The target was a dihydroneopterin aldolase MtpD C-terminal domain-containing protein from a Nitrososphaeria archaeon, possibly just one domain of it.

Target sequence: MTELDLARRYFSLKMNDRERAIFETGIALSTILHLLHGMPIPRSRSAVRRLERAMEEVAKTQPFRRRVRVKIYPRARGGVYGYDVARGENVYASVEVRYGSSSVIGELRWIRRLGYPLMYIKEIKNHGK

Starting binder, a 120-residue nanobody: QVQLQESGGGLVQPGGSLRLSCTASESLSKIFIVGWYRQISGKERELVARIVILIGWTDYSDSVKGRFTITRDNTKNTVYLQMNSLKRGDTAVYYCNARLVRGHGVLNIWGQGTQVTVSS

Modelled complex:
Amino acid sequence: MTELDLARRYFSLKMNDRERAIFETGIALSTILHLLHGMPIPRSRSAVRRLERAMEEVAKTQPFRRRVRVKIYPRARGGVYGYDVARGENVYASVEVRYGSSSVIGELRWIRRLGYPLMYIKEIKNHGK
Amino acid sequence: QVQLQESGGGLVQPGGSLRLSCTASESLSKIFIVGWYRQISGKERELVARIVILIGWTDYSDSVKGRFTITRDNTKNTVYLQMNSLKRGDTAVYYCNARLVRGHGVLNIWGQGTQVTVSS
Repeated sequence: MTELDLARRYFSLKMNDRERAIFETGIALSTILHLLHGMPIPRSRSAVRRLERAMEEVAKTQPFRRRVRVKIYPRARGGVYGYDVARGENVYASVEVRYGSSSVIGELRWIRRLGYPLMYIKEIKNHGK
Repeated sequence: QVQLQESGGGLVQPGGSLRLSCTASESLSKIFIVGWYRQISGKERELVARIVILIGWTDYSDSVKGRFTITRDNTKNTVYLQMNSLKRGDTAVYYCNARLVRGHGVLNIWGQGTQVTVSS
């Protein structure tokens, strides 16, 4: 265990490493979406890239996050007033969480076929066996 | 546990200037966004200006653009709002807000507010 888990006693004792890693992955994806809530998207590509990195840094302050990647996609030209506000359709995220013997990769992305953003578990790995 | 302390409010004549300060109890580098909001009597709290701390990107409401400037000083853990060309319509309580991550939450921490009154 590389990180101290100060919150362990609040979780069910029946919860294993995989279950905890999956739970934390869902929280991490939700954190990224909530960080952007109500934000206008910068107009320059370089400012957008810097914002993506800032979000990754801030999101990684939560424990057990091994990797956080964020992409923000501006919509084609803003509305009547020329501004964009970040929404679920504008955001991709990928996170990797390690808890004990389990690693989990989750994604947040807009799913064209469904017509809405989706957070889901992409991959689960066990490291101890 | 992040605390925000505003200062710099007061009474000023139309056309005058004031500088508001918002000092955080922790390093600004741990905060995602700091914003100034205001509440004009009888209205809802509205955005005035905000800055994404790590990159310095700023956003202003249309009503203050060109007159107000938000800046940060990481060495003093302080965000400033320079208010120039003040108008009677700028009279409000001004609040500092910080958005950050703690535990499983995205938190919005508010200061207590500082009164700005523009009157002759």

The site on the target combined helical surface, including E24, I27, T31, L35, L51, A54, M55 and V58, with loops running from H37 to P42 and from Q62 to R65. All three of the binder's CDR loops reached it. Residues are numbered sequentially along each chain, without an antibody numbering scheme.

Every structure and every verdict on binding here came from computation, not from experiment. Each round was compared with the parent sequence, meaning the best design up to that point.

## Round 1: L54→F

In the binder's CDR2, L54 rested against A54 on a target helix. The predicted effect of L54→F was negative. The ring reached target A54, E57 and V58, but the neighboring binder residue I55 lost its backbone hydrogen bond to target R50. Accommodating the larger side chain may have shifted the loop.

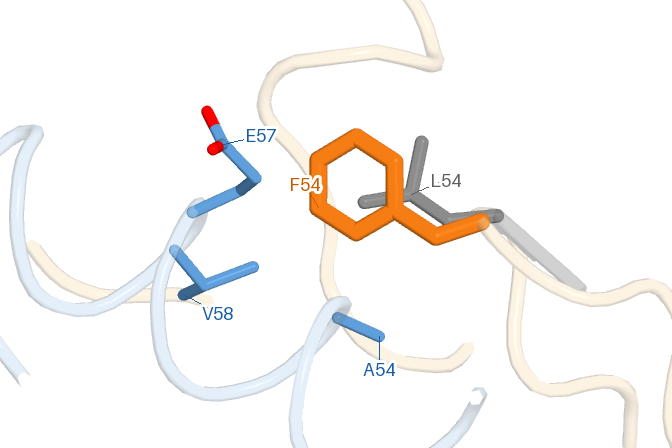
Binder L54→F beside target A54, E57 and V58, with the old side chain gray, the new one orange and target residues blue. Throughout, dashed lines are the polar contacts of just the one model drawn; the text counts only contacts that most of the models share.

## Round 2: I33→L

The CDR1 residue I33, which touched target M39, was exchanged for its isomer leucine. This brought a predicted gain, and the design became the parent sequence. L33 touched the same methionine, so the contacts did not explain the difference.

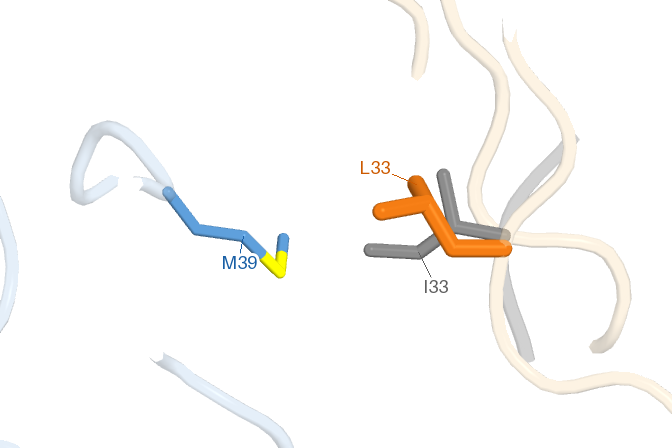
Binder I33→L near target M39.

## Round 3: F32→L

Binder F32, also in CDR1, lay across a hydrophobic patch formed by target L35, M39, L51, A54, M55 and V58. F32→L produced a large predicted loss. Leucine kept part of the patch but no longer reached M39 or L51. With the surrounding binder residues unchanged, it probably left space that the ring had filled.

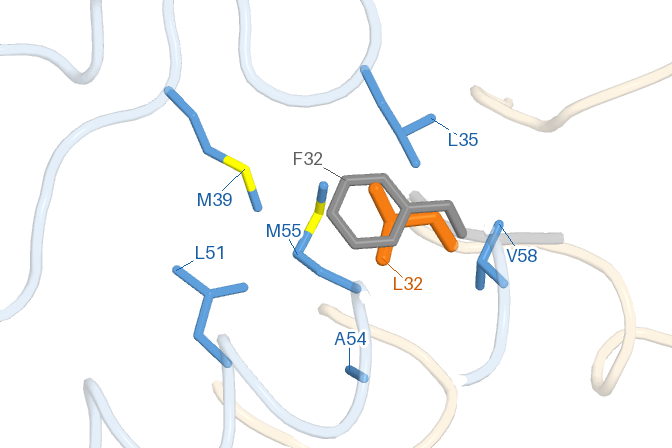
Binder F32→L with target L35, M39, L51, A54, M55 and V58.

## Round 4: V106→S

V106→S put a small polar residue in CDR3, where valine had packed against target T31, H34 and L35. The predicted effect was negative. Serine only grazed those residues, while binder H104 lost contact with target F23 and gained a backbone hydrogen bond to Q62. In this setting, the new bond apparently did not repay the lost packing.

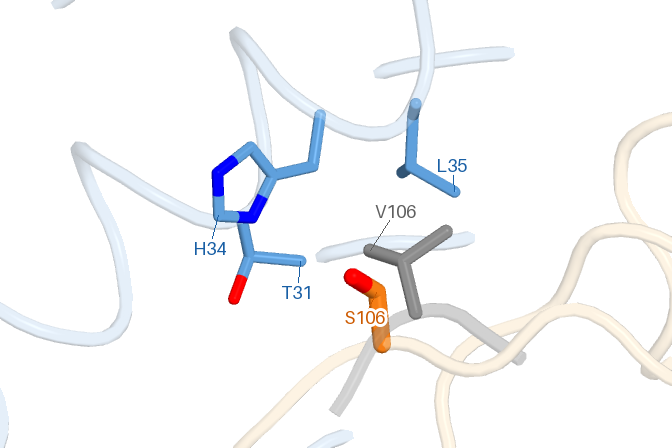
Binder V106→S facing target T31, H34 and L35.

## Round 5: L54→F

L54→F was tried again, now alongside L33, in a parent sequence whose L54 touched target A54 and E57. The result was a predicted loss. Phenylalanine met the same residues as leucine, adding bulk without finding a new partner, though the contacts showed no clear cause for the decline.

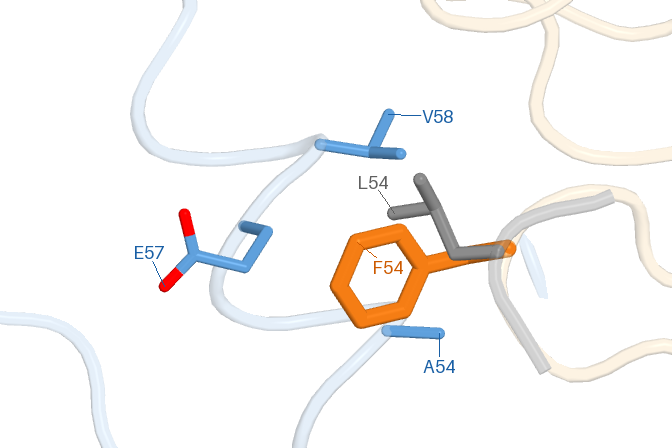
Binder L54→F with target A54, E57 and V58.

## Round 6: K30→R, F32→V and W57→Y

Binder K30, in CDR1, had no lasting target contact, F32 covered the hydrophobic patch, and W57, in CDR2, lay against target P40 and P42. Together, K30→R, F32→V and W57→Y were predicted to be about neutral, and the parent sequence stayed.

R30 found no steady partner either. V32 retained only target L35, M55 and V58, while Y57 added I41 to the prolines. Binder V52 slipped off target L51, and binder H104 off F23. Gains and losses may have cancelled, but this round could not separate them.

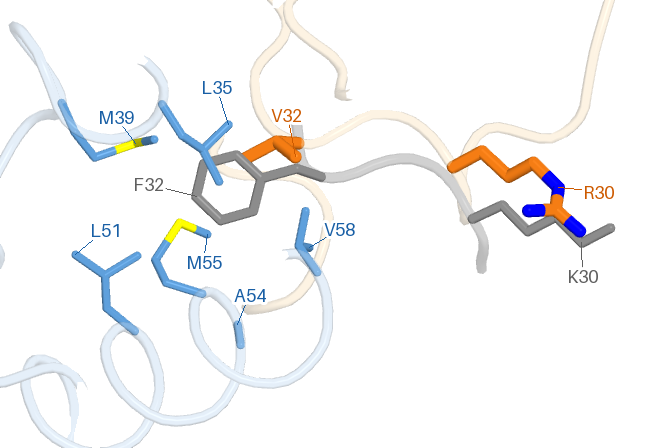
Binder F32→V and K30→R, with target L35, M39, L51, A54, M55 and V58.

## Round 7: R99→T

In CDR3, binder R99 hydrogen-bonded to the backbone of target L35 and H37 and also packed against L35. R99→T gave a predicted loss. Threonine made no steady target contact, and binder L33, V52 and V106 each lost some packing. Arginine can donate hydrogen bonds to backbone carbonyls at the end of a helix, and threonine was probably too short to take over.

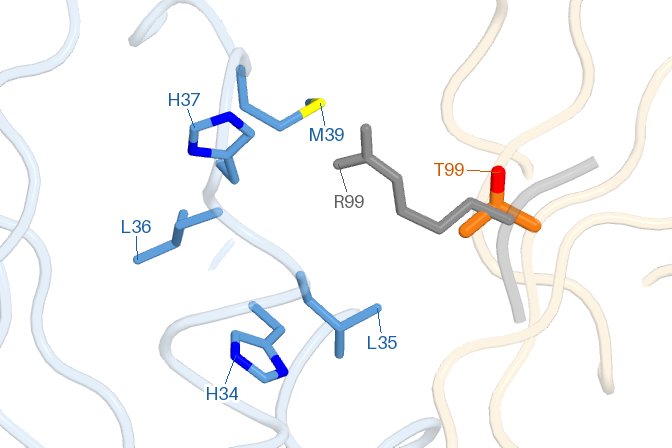
Binder R99→T near target H34, L35, L36, H37 and M39.

## Round 8: F32→Y, L54→F and R99→D

This round combined F32→Y on the hydrophobic patch, L54→F beside target A54 and E57, and R99→D at the residue bonded to the backbone of target L35 and H37. The predicted effect was strongly negative. The binder could not be placed reliably, so no new contacts could be read. A buried hydroxyl or a carboxylate facing backbone carbonyls could each have been costly, but no single change could be blamed.

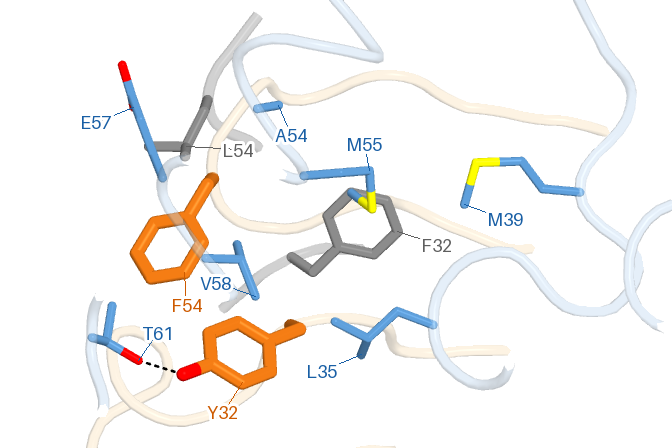
Binder F32→Y and L54→F, with target L35, M39, A54, M55, E57 and V58.

## Round 9: R50→I, L54→W and H104→Y

Binder R50, in CDR2, hydrogen-bonded to the backbone of target G38 and packed on P40, while binder L54 touched target A54 and E57. In CDR3, H104 lay against target F23, E24 and I27 and hydrogen-bonded to E24. With R50→I, L54→W and H104→Y, predicted binding was essentially unchanged, and the parent sequence was retained.

I50 kept target P40 but gave up the bond to G38, and W54 sat against E57 and V58. Y104 hydrogen-bonded to target R20 and E24 and touched I27 and P63. Packing elsewhere shifted in both directions. The new CDR3 contacts may have offset losses in CDR2.

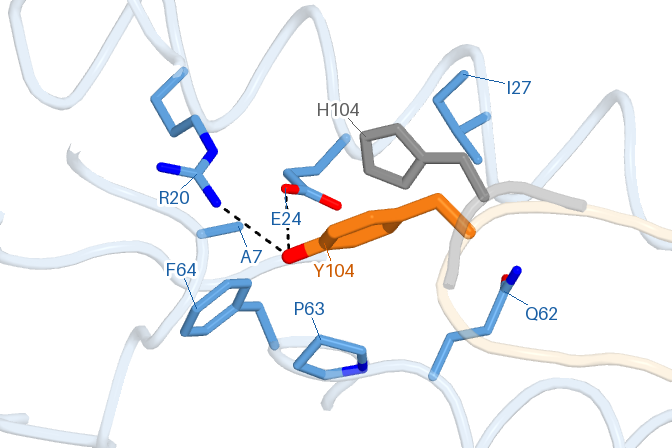
Binder H104→Y among target R20, E24, I27, Q62, P63 and F64.

## Round 10: W57→V

W57→V removed the aromatic ring that the binder laid against target P40 and P42. A predicted loss followed. Valine touched only P42. Proline rings pack well against aromatic faces, and a short branched side chain was probably unable to span this loop.

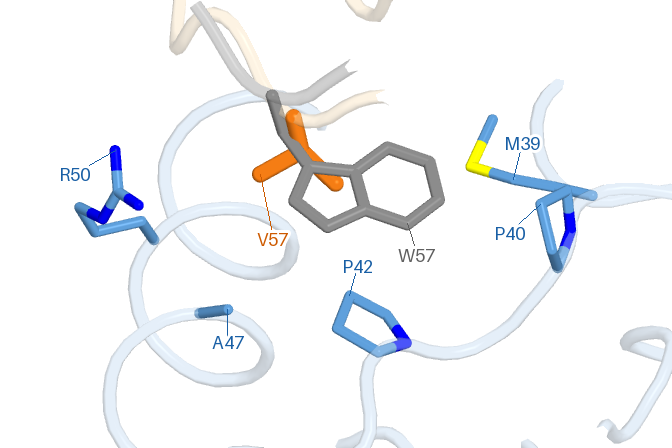
Binder W57→V beside target M39, P40 and P42.

## Round 11: H104→I

Binder H104, with its packing on target F23, E24 and I27 and its hydrogen bond to E24, was replaced by isoleucine. The predicted loss was large. I104 merely brushed target I27, T31 and Q62. Histidine and tyrosine each offered a flat ring and a polar group able to bond to E24, and isoleucine likely suffered from having neither.

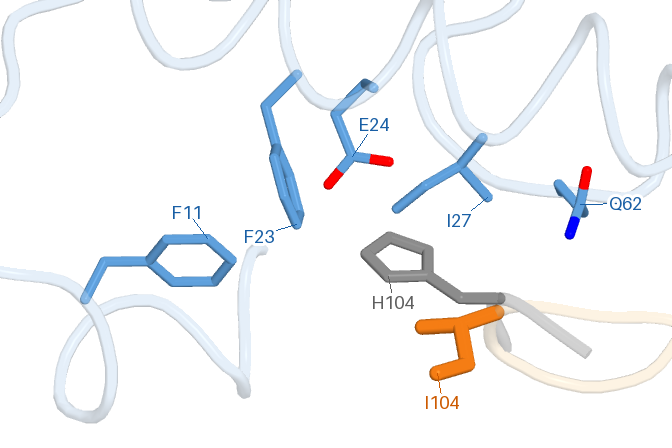
Binder H104→I with target F23, E24, I27 and Q62.

## Round 12: R99→E

R99→E reversed the charge of the binder residue that hydrogen-bonded to the backbone of target L35 and H37. The predicted effect was sharply negative. Glutamate made only glancing contact with L35, and binder V52, D59 and V106 lost packing on target L51, P40 and T31, respectively. A carboxylate cannot donate hydrogen bonds and would probably be repelled by the carbonyl oxygens that suited arginine.

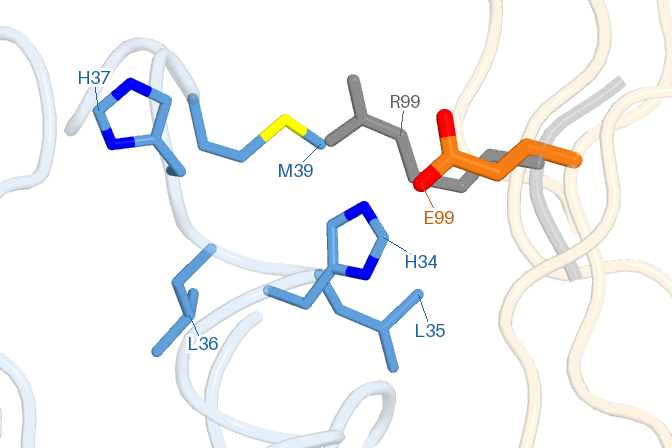
Binder R99→E near target H34, L35, L36, H37 and M39.

## Round 13: V52→L

Binder V52, in CDR2, packed against target L51. Lengthening it through V52→L led to a predicted loss. Leucine kept L51 and added target M39, so the contacts alone did not account for the outcome. The space may have been too tight for the longer side chain.

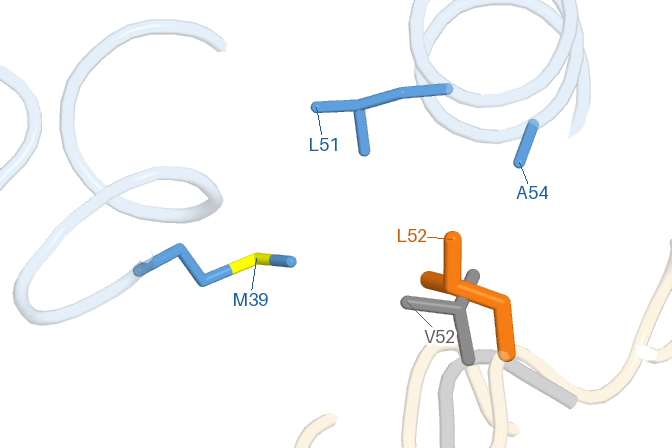
Binder V52→L with target M39, L51 and A54.

## Round 14: R99→Y

R99→Y placed an aromatic hydrogen-bond donor where the binder's arginine had engaged the backbone of target L35 and H37. This gave a large predicted loss. Tyrosine packed on L35 but bonded to the backbone of H34 instead. Binder R50 lost its bond to target G38, and binder V52 and D59 lost their packing. Like the other replacements at 99, it failed to reproduce arginine's bonds, which probably helped seat the wider interface.

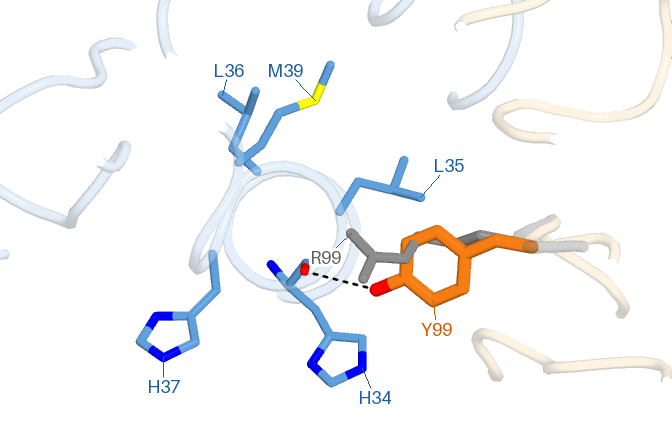
Binder R99→Y near target H34, L35, L36, H37 and M39.

## Round 15: F32→V, L54→F and V106→S

In the parent sequence, F32 covered the hydrophobic patch, L54 touched target A54 and E57, and V106 packed against target T31, H34 and L35. The combined predicted effect of F32→V, L54→F and V106→S was positive, and all three were carried forward.

V32 touched target L35, M39 and M55, F54 covered A54, M55 and V58, and S106 kept only L35. Binder V52 moved from target L51 to M39 and P40, and binder I55 gained P42, while binder L33 and V101 lost some packing.

L54→F and V106→S had each brought predicted losses alone. One plausible reading is that shrinking residue 32 made room for the ring at 54 to enter the patch, although only the combination could be credited.

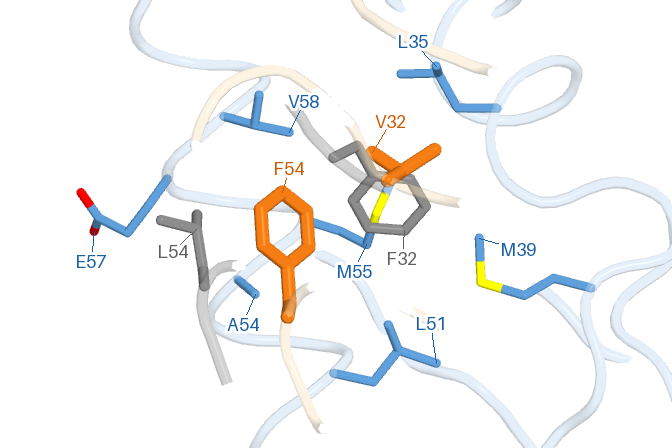
Binder F32→V and L54→F over target L35, M39, L51, A54, M55 and V58.

## Round 16: L33→R, F54→L and T58→L

Binder L33 now only skimmed target M39 and P40, F54 packed on target A54, M55 and V58, and T58, in CDR2, had no stable target contact. L33→R, F54→L and T58→L together caused a large predicted loss.

R33 hydrogen-bonded to the backbone of target H37 and touched M39, L54 no longer reached M55, and L58 found no steady partner. Binder V32 lost target M39 and M55, and binder R50 lost its bond to G38. Having no ring at either 32 or 54 may have left the patch underfilled, as in round 3, but round 6 had tolerated that, so the other changes may also have mattered.

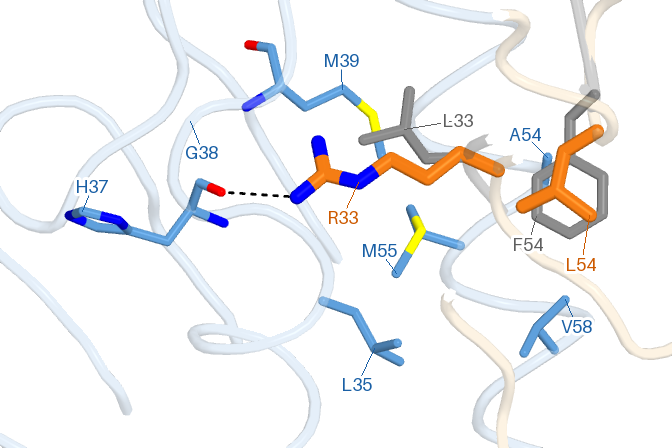
Binder F54→L and L33→R, with target L35, H37, G38, M39, A54, M55 and V58.

## Round 17: W57→Y

W57→Y was made on its own, at the binder residue lying against target P40 and P42. It yielded a predicted gain and was kept. Tyrosine held both prolines and added I41, as in round 6, and binder K30 gained a hydrogen bond to target T61. The smaller ring probably fitted the loop more closely while preserving the aromatic face that valine had lacked.

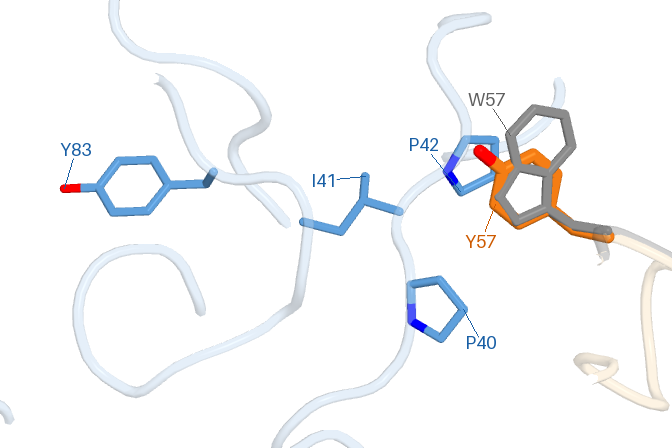
Binder W57→Y against target P40, I41, P42 and Y83.

## The resulting design

The best design overall came from round 17 and carried F32→V, I33→L, L54→F, W57→Y and V106→S. Its modelled interface was confident, and its predicted gain over the start was large.

Final sequence: QVQLQESGGGLVQPGGSLRLSCTASESLSKIVLVGWYRQISGKERELVARIVIFIGYTDYSDSVKGRFTITRDNTKNTVYLQMNSLKRGDTAVYYCNARLVRGHGSLNIWGQGTQVTVSS

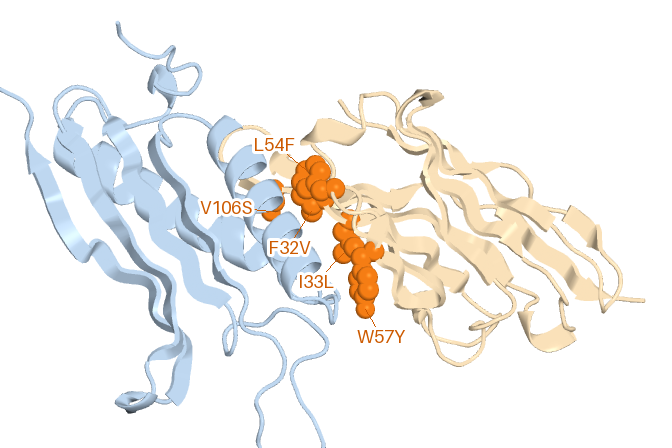
The whole final complex, with the target pale blue, the binder pale orange and side chains that differ from the start as orange spheres.

In CDR3, the predictions favored arginine at binder position 99, bonded to the backbone of target L35 and H37. Position 104 appeared to need a polar ring that could bond to target E24: histidine served, and tyrosine was tolerated in a combination. Binder V101, G103 and G105 also met target Q62 in the final model, but were never varied.

The hydrophobic patch around target L35, M39, M55 and V58 seemed best covered by binder positions 32 and 54 working as a pair, with valine and phenylalanine favored in the company of S106. Along the target's G38 to P42 loop, the predictions preferred an aromatic residue at binder position 57, tyrosine most of all, while binder R50 kept its bond to G38. Leucine was preferred to isoleucine at binder position 33, and valine to leucine at 52.

The predictions argued against short, acidic or aromatic replacements for binder R99, and against aliphatic side chains at 57 and 104. They also disfavored making F32→L, L54→F or V106→S alone, since the value of a side chain at those positions appeared to depend on the rest of the interface.